Student: The target is a DUF2170 family protein from Vibrio, possibly just one domain of it: MSLTEINAFLNQCEHDWSVETHGESLSITNADGLTAIMVKSDSQILIETLLFPVSTVIDQAEFDNAIMYEQKALPLSGVAKTVVDQQPYYCAFGALSSKSIYENIALEVEVLFQNVQTILHFSHDFLNVSSH

The starting binder is a nanobody: QVQLVESGGGLVQAGDSLRLSCAASGRSSIILPAGWFRQAPGKERERVASISWSGDTTDYADSVKGRFTISRDNAKRTLYLQMNTLKPEDTAVYYCAALFLGQSEYWGQGTQVTVSS

Computed backbone of the complex, before any changes:
Amino acid sequence: MSLTEINAFLNQCEHDWSVETHGESLSITNADGLTAIMVKSDSQILIETLLFPVSTVIDQAEFDNAIMYEQKALPLSGVAKTVVDQQPYYCAFGALSSKSIYENIALEVEVLFQNVQTILHFSHDFLNVSSH
Amino acid sequence: QVQLVESGGGLVQAGDSLRLSCAASGRSSIILPAGWFRQAPGKERERVASISWSGDTTDYADSVKGRFTISRDNAKRTLYLQMNTLKPEDTAVYYCAALFLGQSEYWGQGTQVTVSS
Repeated sequence: MSLTEINAFLNQCEHDWSVETHGESLSITNADGLTAIMVKSDSQILIETLLFPVSTVIDQAEFDNAIMYEQKALPLSGVAKTVVDQQPYYCAFGALSSKSIYENIALEVEVLFQNVQTILHFSHDFLNVSSH
Repeated sequence: QVQLVESGGGLVQAGDSLRLSCAASGRSSIILPAGWFRQAPGKERERVASISWSGDTTDYADSVKGRFTISRDNAKRTLYLQMNTLKPEDTAVYYCAALFLGQSEYWGQGTQVTVSS
């Protein structure tokens, strides 16, 4: 199963998503402007949404502790840190077997977008514009 | 490719009101926390007001508390600053700044507010 075949399936779903292939990844954008990036390896499909830089979190230690407790309640998703252009970011992600059926892939994308909203709601008082 | 564009500045008299707007253009993105800043000639840029993504949490510089109100319309991707009872000391270039989901912080180019006595 290729990213091209996954793209075709996701574009035919009843979801209002825009799906674009960019080399070895898919970009999936919903009507609210959330974007998920999907990459596929031999064993895994990884789907992630980049959230915000670590530097915008008022108290990183307090936030990290809180999210470590909360993320287990997120269905099919987790929260991690990743580095983009030498800057650490929080991301929401889901990981599937590369043998997953198309319907489970679409479900993971839908649930990831729902969980991003839950994470943003949880996070809103921890964030501020930078004042450097 | 997101841009922030401020509008609503101008020349007014002391005691007047102005409403500044900051609109996001470019591809759809969710705006997280946002704020208004200002810089008077020869001074450092200072925070005027900030607002959380939900709008539930706001913060103001002491010099503008009770006179200025920050708000946002997430559906229009627009940030507002209602400035009442303007003083000559409020004369500055006003900038909006916002954190966009999945991106670093962006700043607008600024709009001039001039308050004459």

Tutor: All structures and binding effects here are model predictions, so experiments might show something different.

Student: Numbering straight along each chain, the first trial is L101W, in the binder's CDR3. Judge this variant: does predicted binding drop?

Tutor: Yes, it drops. L101 rests against the target's L51 and L120, and with tryptophan the model cannot place the binder reliably. The double ring is probably too bulky for a spot that suits leucine. The starting design remains the incumbent, our best so far.

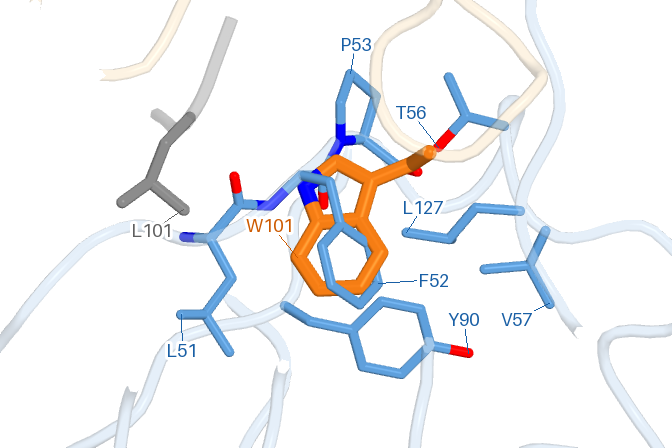
L101W overlaid on the earlier pose near target L51, F52 and P53, with the old side chain gray, the new one orange and target residues blue. Throughout, dashed lines are the polar contacts of just the one model drawn; the text goes by what most predictions agree on, which may be fewer bonds.

Student: What does A34M, in CDR1, do to the binder's affinity?

Tutor: It lowers the predicted affinity. The binder's A34 only grazes the target's V129. Methionine might seem able to reach further and improve that contact, but the binding pose becomes uncertain, suggesting there is little space to fill.

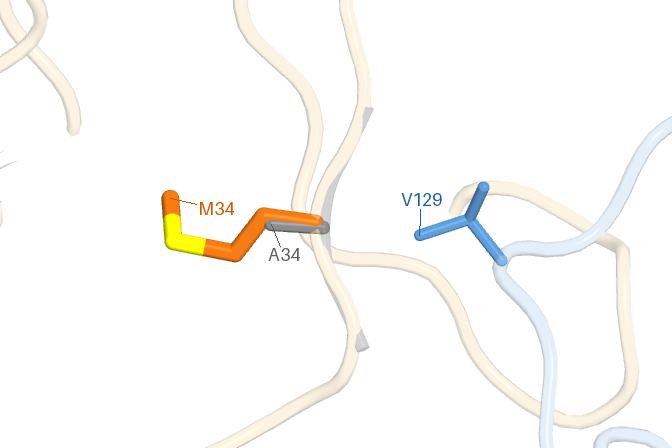
A34M overlaid on the earlier pose, beside target V129.

Student: With S54F in CDR2, would the binder hold on more firmly?

Tutor: No, less firmly, by the prediction. The small serine lies against H124 on a target helix. Phenylalanine can stack with histidine in principle, but here no dependable complex emerges. Either the added bulk or the lost hydroxyl could be responsible.

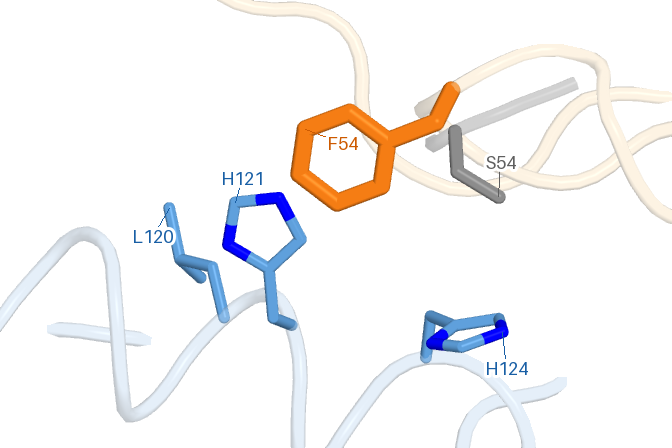
S54F with target L120, H121 and H124.

Student: Take G35Y, in CDR1. Does binding fall?

Tutor: Yes, it is predicted to fall. The binder's G35 just brushes the target's V129, and tyrosine leaves the docking unresolved. As with neighboring A34, a faint contact need not mean an empty pocket: the tiny residue may be what lets the surfaces approach.

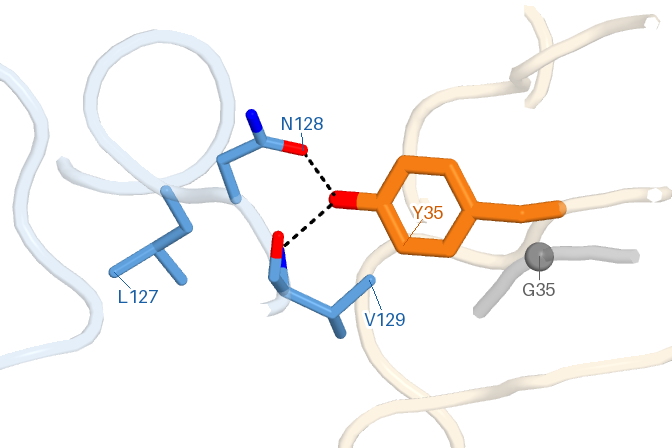
G35Y with target L127, N128 and V129.

Student: How does L32W, also in CDR1, affect affinity?

Tutor: The computed affinity goes down. The binder's L32 nestles against the target's F52 and L120, and the tryptophan variant finds no convincing position. Both side chains are hydrophobic, so size and shape are the likelier problem.

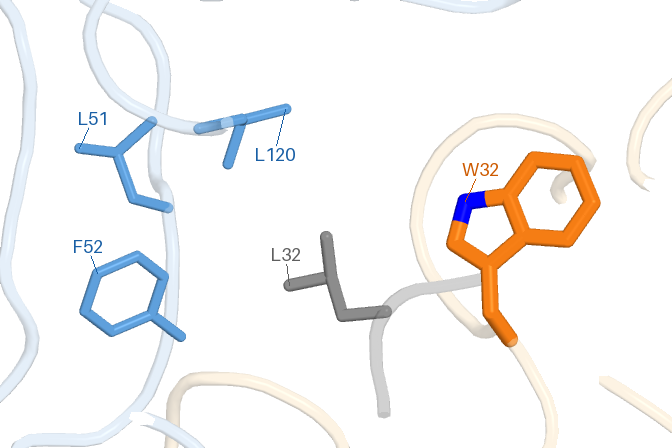
L32W overlaid on the earlier pose, with target L51, F52 and L120.

Student: Would L101K give a firmer hold?

Tutor: No, a weaker one is expected. The binder's leucine had the target's L51 and L120 as partners, whereas lysine yields no trustworthy arrangement. Those nonpolar residues offer nothing to compensate a positive charge, which plausibly explains it. The incumbent is still the starting design.

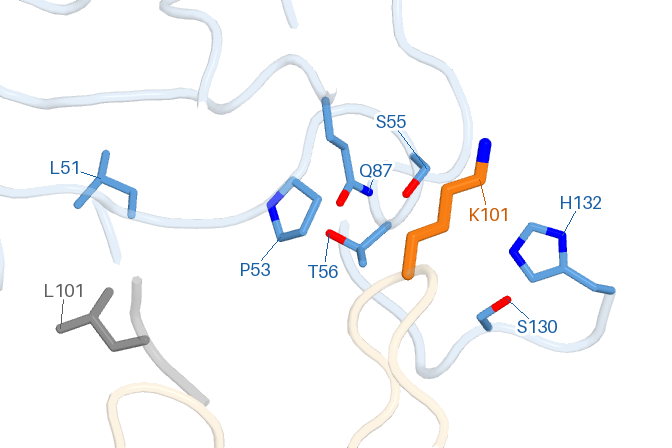
L101K overlaid on the earlier pose, with target residues including L51, P53 and T56.

Student: Consider L99V, in CDR3. Does binding weaken?

Tutor: No, predicted binding climbs by a large margin. The binder's L99 touched the target's P53 and T56, and valine keeps only T56. Elsewhere, the binder's P33 gains contact with T56, while its I30 loses the target's L34. My inference is that the shorter side chain lets the binder settle closer around T56. L99V becomes the incumbent and is carried forward.

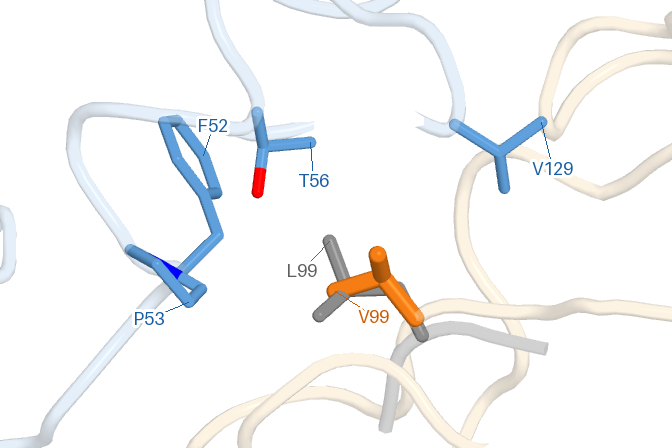
L99V with target F52, P53, T56 and V129.

Student: On that background, what does L101I do to affinity?

Tutor: It reduces it, in the model. Isoleucine keeps leucine's contacts with the target's L51 and L120 and adds target L34, which the binder's I30 also regains. Those extra contacts don't explain a decline. Since tryptophan, lysine and even this isomer all fare worse, the site seems to prefer leucine's particular shape.

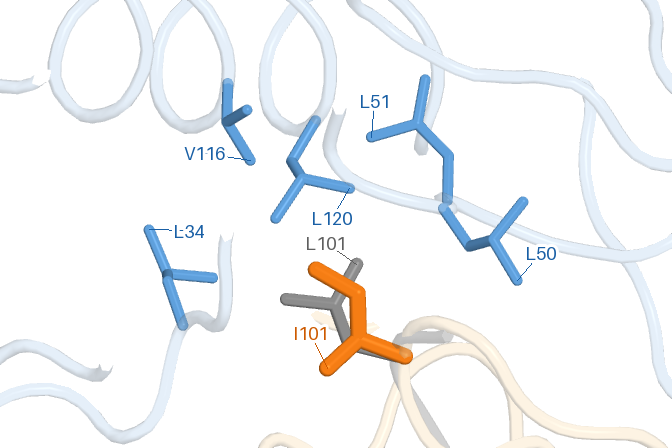
L101I with target L34, L50, L51, V116 and L120.

Student: Would S50D, in CDR2, tighten the grip?

Tutor: No, the modelled grip is much looser. In the incumbent, S50 hydrogen bonds to the target's N128. Aspartate also makes that bond and presses against N128 besides, and the binder's I30 again meets target L34. The contacts alone don't account for the loss. One possibility is the cost of partly shielding a charge from water where a neutral hydroxyl sufficed.

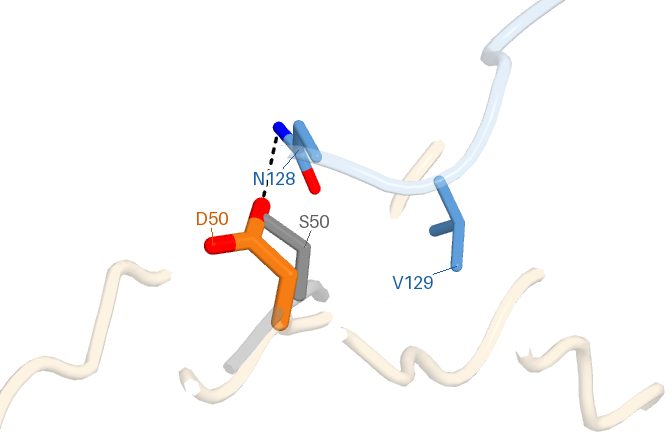
S50D with target N128 and V129.

Student: Judge S52Q, in the same loop: does binding decline?

Tutor: Yes, the prediction has it declining. The binder's S52 only skims the target's H124. The longer glutamine leans on H124 and hydrogen bonds to the backbone of target L127, but the bond from binder S50 to target N128 disappears. The new reach may come at the expense of a better-placed neighbor.

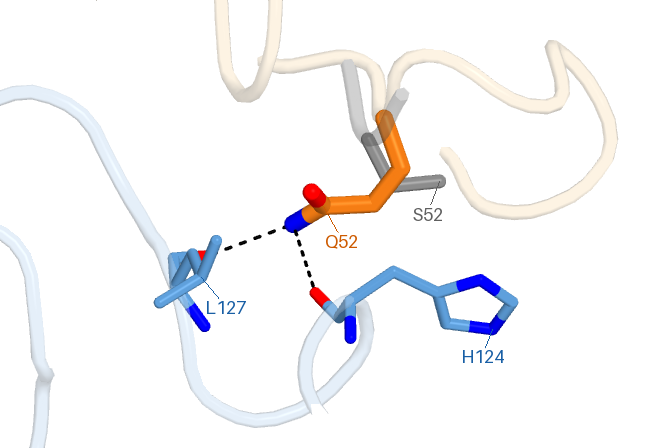
S52Q with target H124 and L127.

Student: What happens to affinity with S104G, in CDR3?

Tutor: It is expected to fall. The backbone of the binder's S104 hydrogen bonds to the target's Y89, while glycine only lightly touches Y89 and P53. The bond from binder S50 to target N128 also goes, though binder I30 picks up target L34. Glycine still has backbone atoms to bond with, so I suspect its flexibility alters how the loop sits.

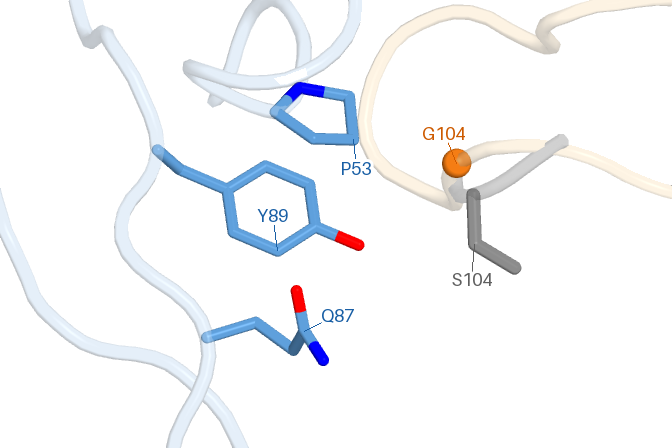
S104G with target P53, Q87 and Y89.

Student: If the binder had V99Y, would it hold more tightly?

Tutor: No, far less tightly, the model predicts. Valine sits against the target's T56, and with tyrosine no credible binding mode appears. Valine outdoes both leucine and tyrosine at this position, which points to a cramped space.

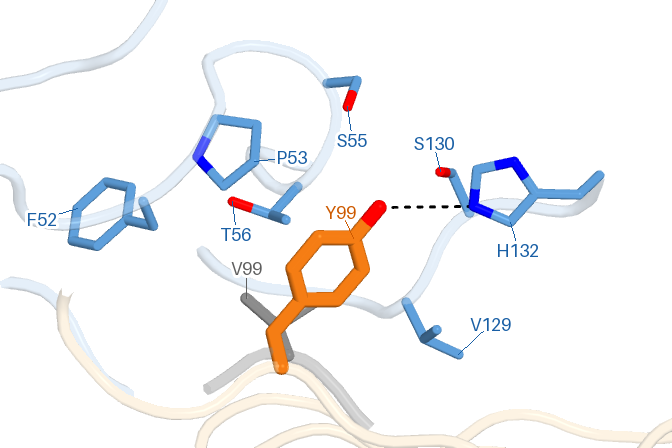
V99Y with target residues including F52, P53, T56 and V129.

Student: Now I30V, in CDR1. Does binding suffer?

Tutor: Yes, computed binding suffers. The binder's I30 makes glancing contact with the target's L34 and Q117, and the shorter valine has no lasting contact at all. The binder's L101 gains target V116, yet the design is still worse. Isoleucine's extra carbon may be useful even at the rim.

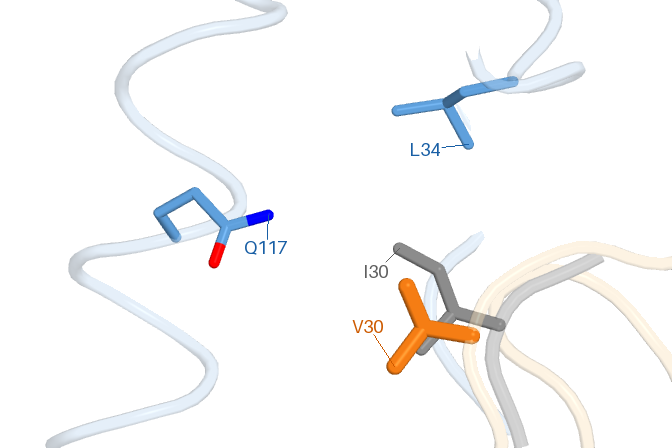
I30V with target L34 and Q117.

Student: What does L32W do to affinity now that V99 is in place?

Tutor: It lowers the predicted affinity sharply. The binder's L32 still lies against the target's F52 and L120, and tryptophan again leaves the complex poorly defined. Shortening residue 99 apparently makes no room for a large ring here.

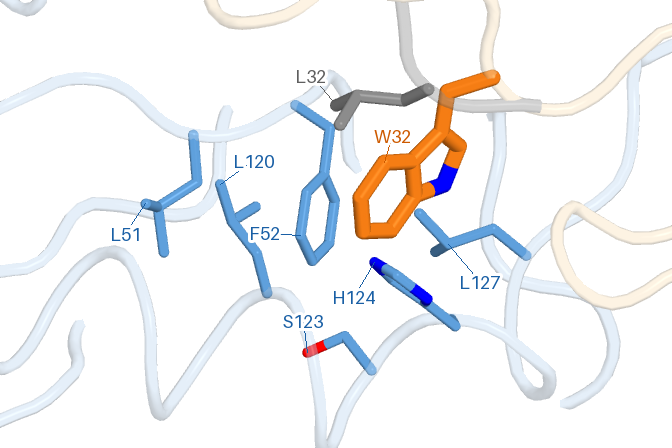
L32W with target residues including F52, L120, H124 and L127.

Student: Would F100L, in CDR3, make the hold firmer?

Tutor: No, it is predicted to be much weaker. Phenylalanine and leucine both have only marginal contact with the target's L51, so the interface doesn't explain this. The ring may support the binder's own loop, positioning V99 and L101 on either side.

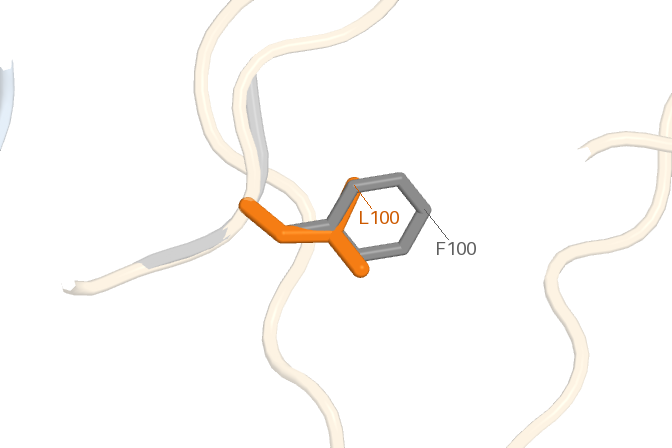
F100L, with no target residue close enough to be drawn.

Student: Judge T57R, in CDR2: does binding go down?

Tutor: No, predicted binding goes up. The binder's T57 hydrogen bonds to the target's D125, and arginine instead bonds to the backbone of target L127. The binder's framework also engages further: F37 meets target H132, and R47 bonds to the backbone of target S130 and rests against S131. Arginine's long, hydrogen-donating side chain may help secure this terminal stretch of the target, though no salt bridge to D125 appears. The incumbent is now L99V+T57R.

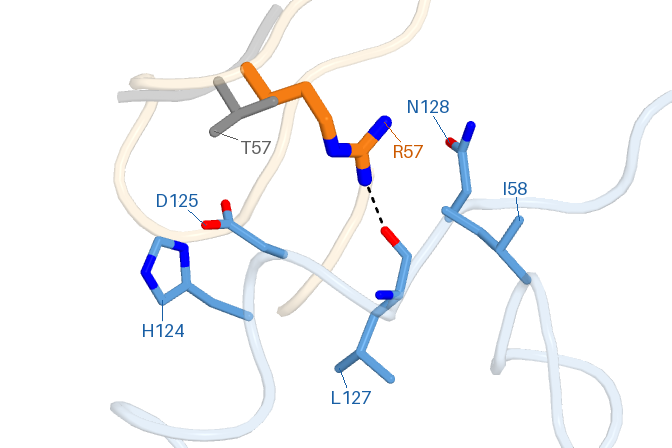
T57R with target I58, H124, D125, L127 and N128.

Student: How does S28N, in CDR1, alter affinity?

Tutor: Not meaningfully; the modelled affinity holds steady. The binder's S28 has no persistent partner, while asparagine hydrogen bonds to the backbone of the target's A31 and touches D32. Polar contacts at an edge may do little more than replace those with water. The change is not kept.

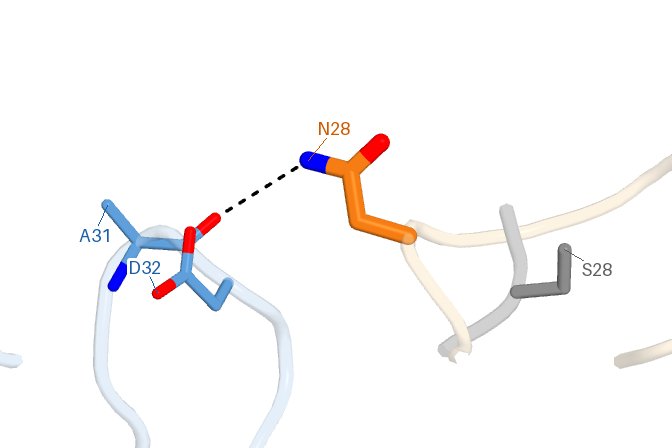
S28N near target A31 and D32, with the old binder overlaid on the new pose.

Student: With S104T, would the binder cling more firmly?

Tutor: No, much less firmly, according to the prediction. In this incumbent, S104 only brushes the target's P53, Q87 and Y89, yet threonine leaves the binder's placement in doubt. With glycine also worse earlier, the loop may need a residue that is neither very flexible nor branched near the backbone.

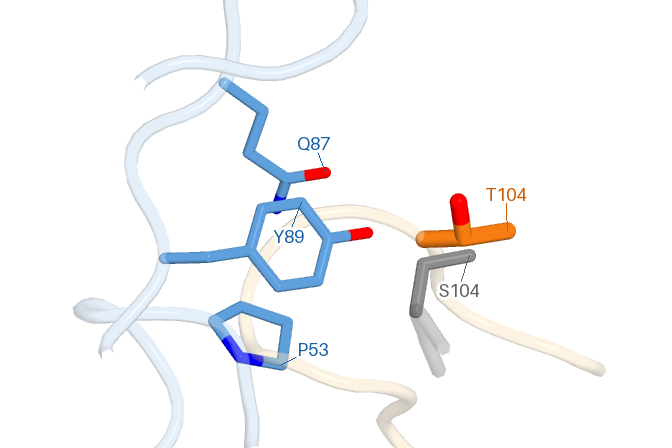
S104T overlaid on the earlier pose, with target P53, Q87 and Y89.

Student: Which design comes out best overall?

Tutor: L99V+T57R, which has a confidently modelled interface and far better predicted binding than the start: QVQLVESGGGLVQAGDSLRLSCAASGRSSIILPAGWFRQAPGKERERVASISWSGDRTDYADSVKGRFTISRDNAKRTLYLQMNTLKPEDTAVYYCAAVFLGQSEYWGQGTQVTVSS

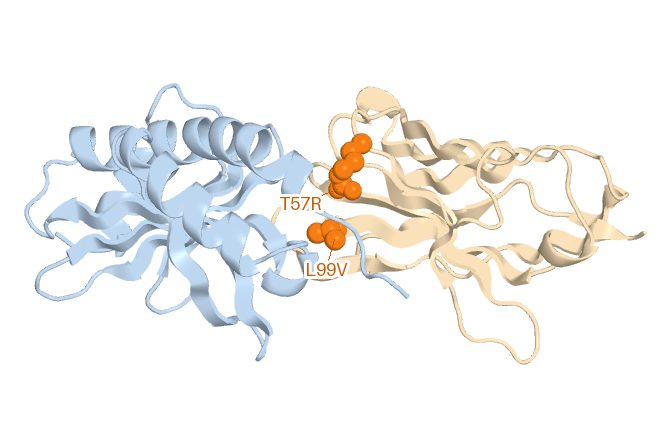
The whole final complex, with the target pale blue, the binder pale orange and the side chains that differ from the start as orange spheres.

Student: So what does this target want from a binder?

Tutor: The predictions favor closely fitted nonpolar side chains on its hydrophobic patch. Binder L32 covers target F52 and L120, binder L101 covers L34, L51, V116 and L120, and binder W53 lies on L120 and H124. Beside target T56, they favor a compact valine at binder position 99, with P33 alongside. The backbone of binder G102 hydrogen bonds to that of target L51.

Along the target's terminal stretch, they favor well-placed hydrogen bonds: binder S54 to H124, S50 to N128, R57 to the L127 backbone, R47 to the V129 and S130 backbones, and E105 to S130. Binder F37 adds contact with V129, S130 and H132. Not all of these were varied, so their individual worth is uncertain.

On the binder, the predictions argue against bulkier residues at 32, 34, 35, 52, 54, 99 and 101, and against aspartate at 50 or lysine at 101. They also favor keeping I30, F100 and S104, light as their contacts are. Extra contacts alone do not ensure better predicted binding, and here the largest gain comes from a smaller side chain.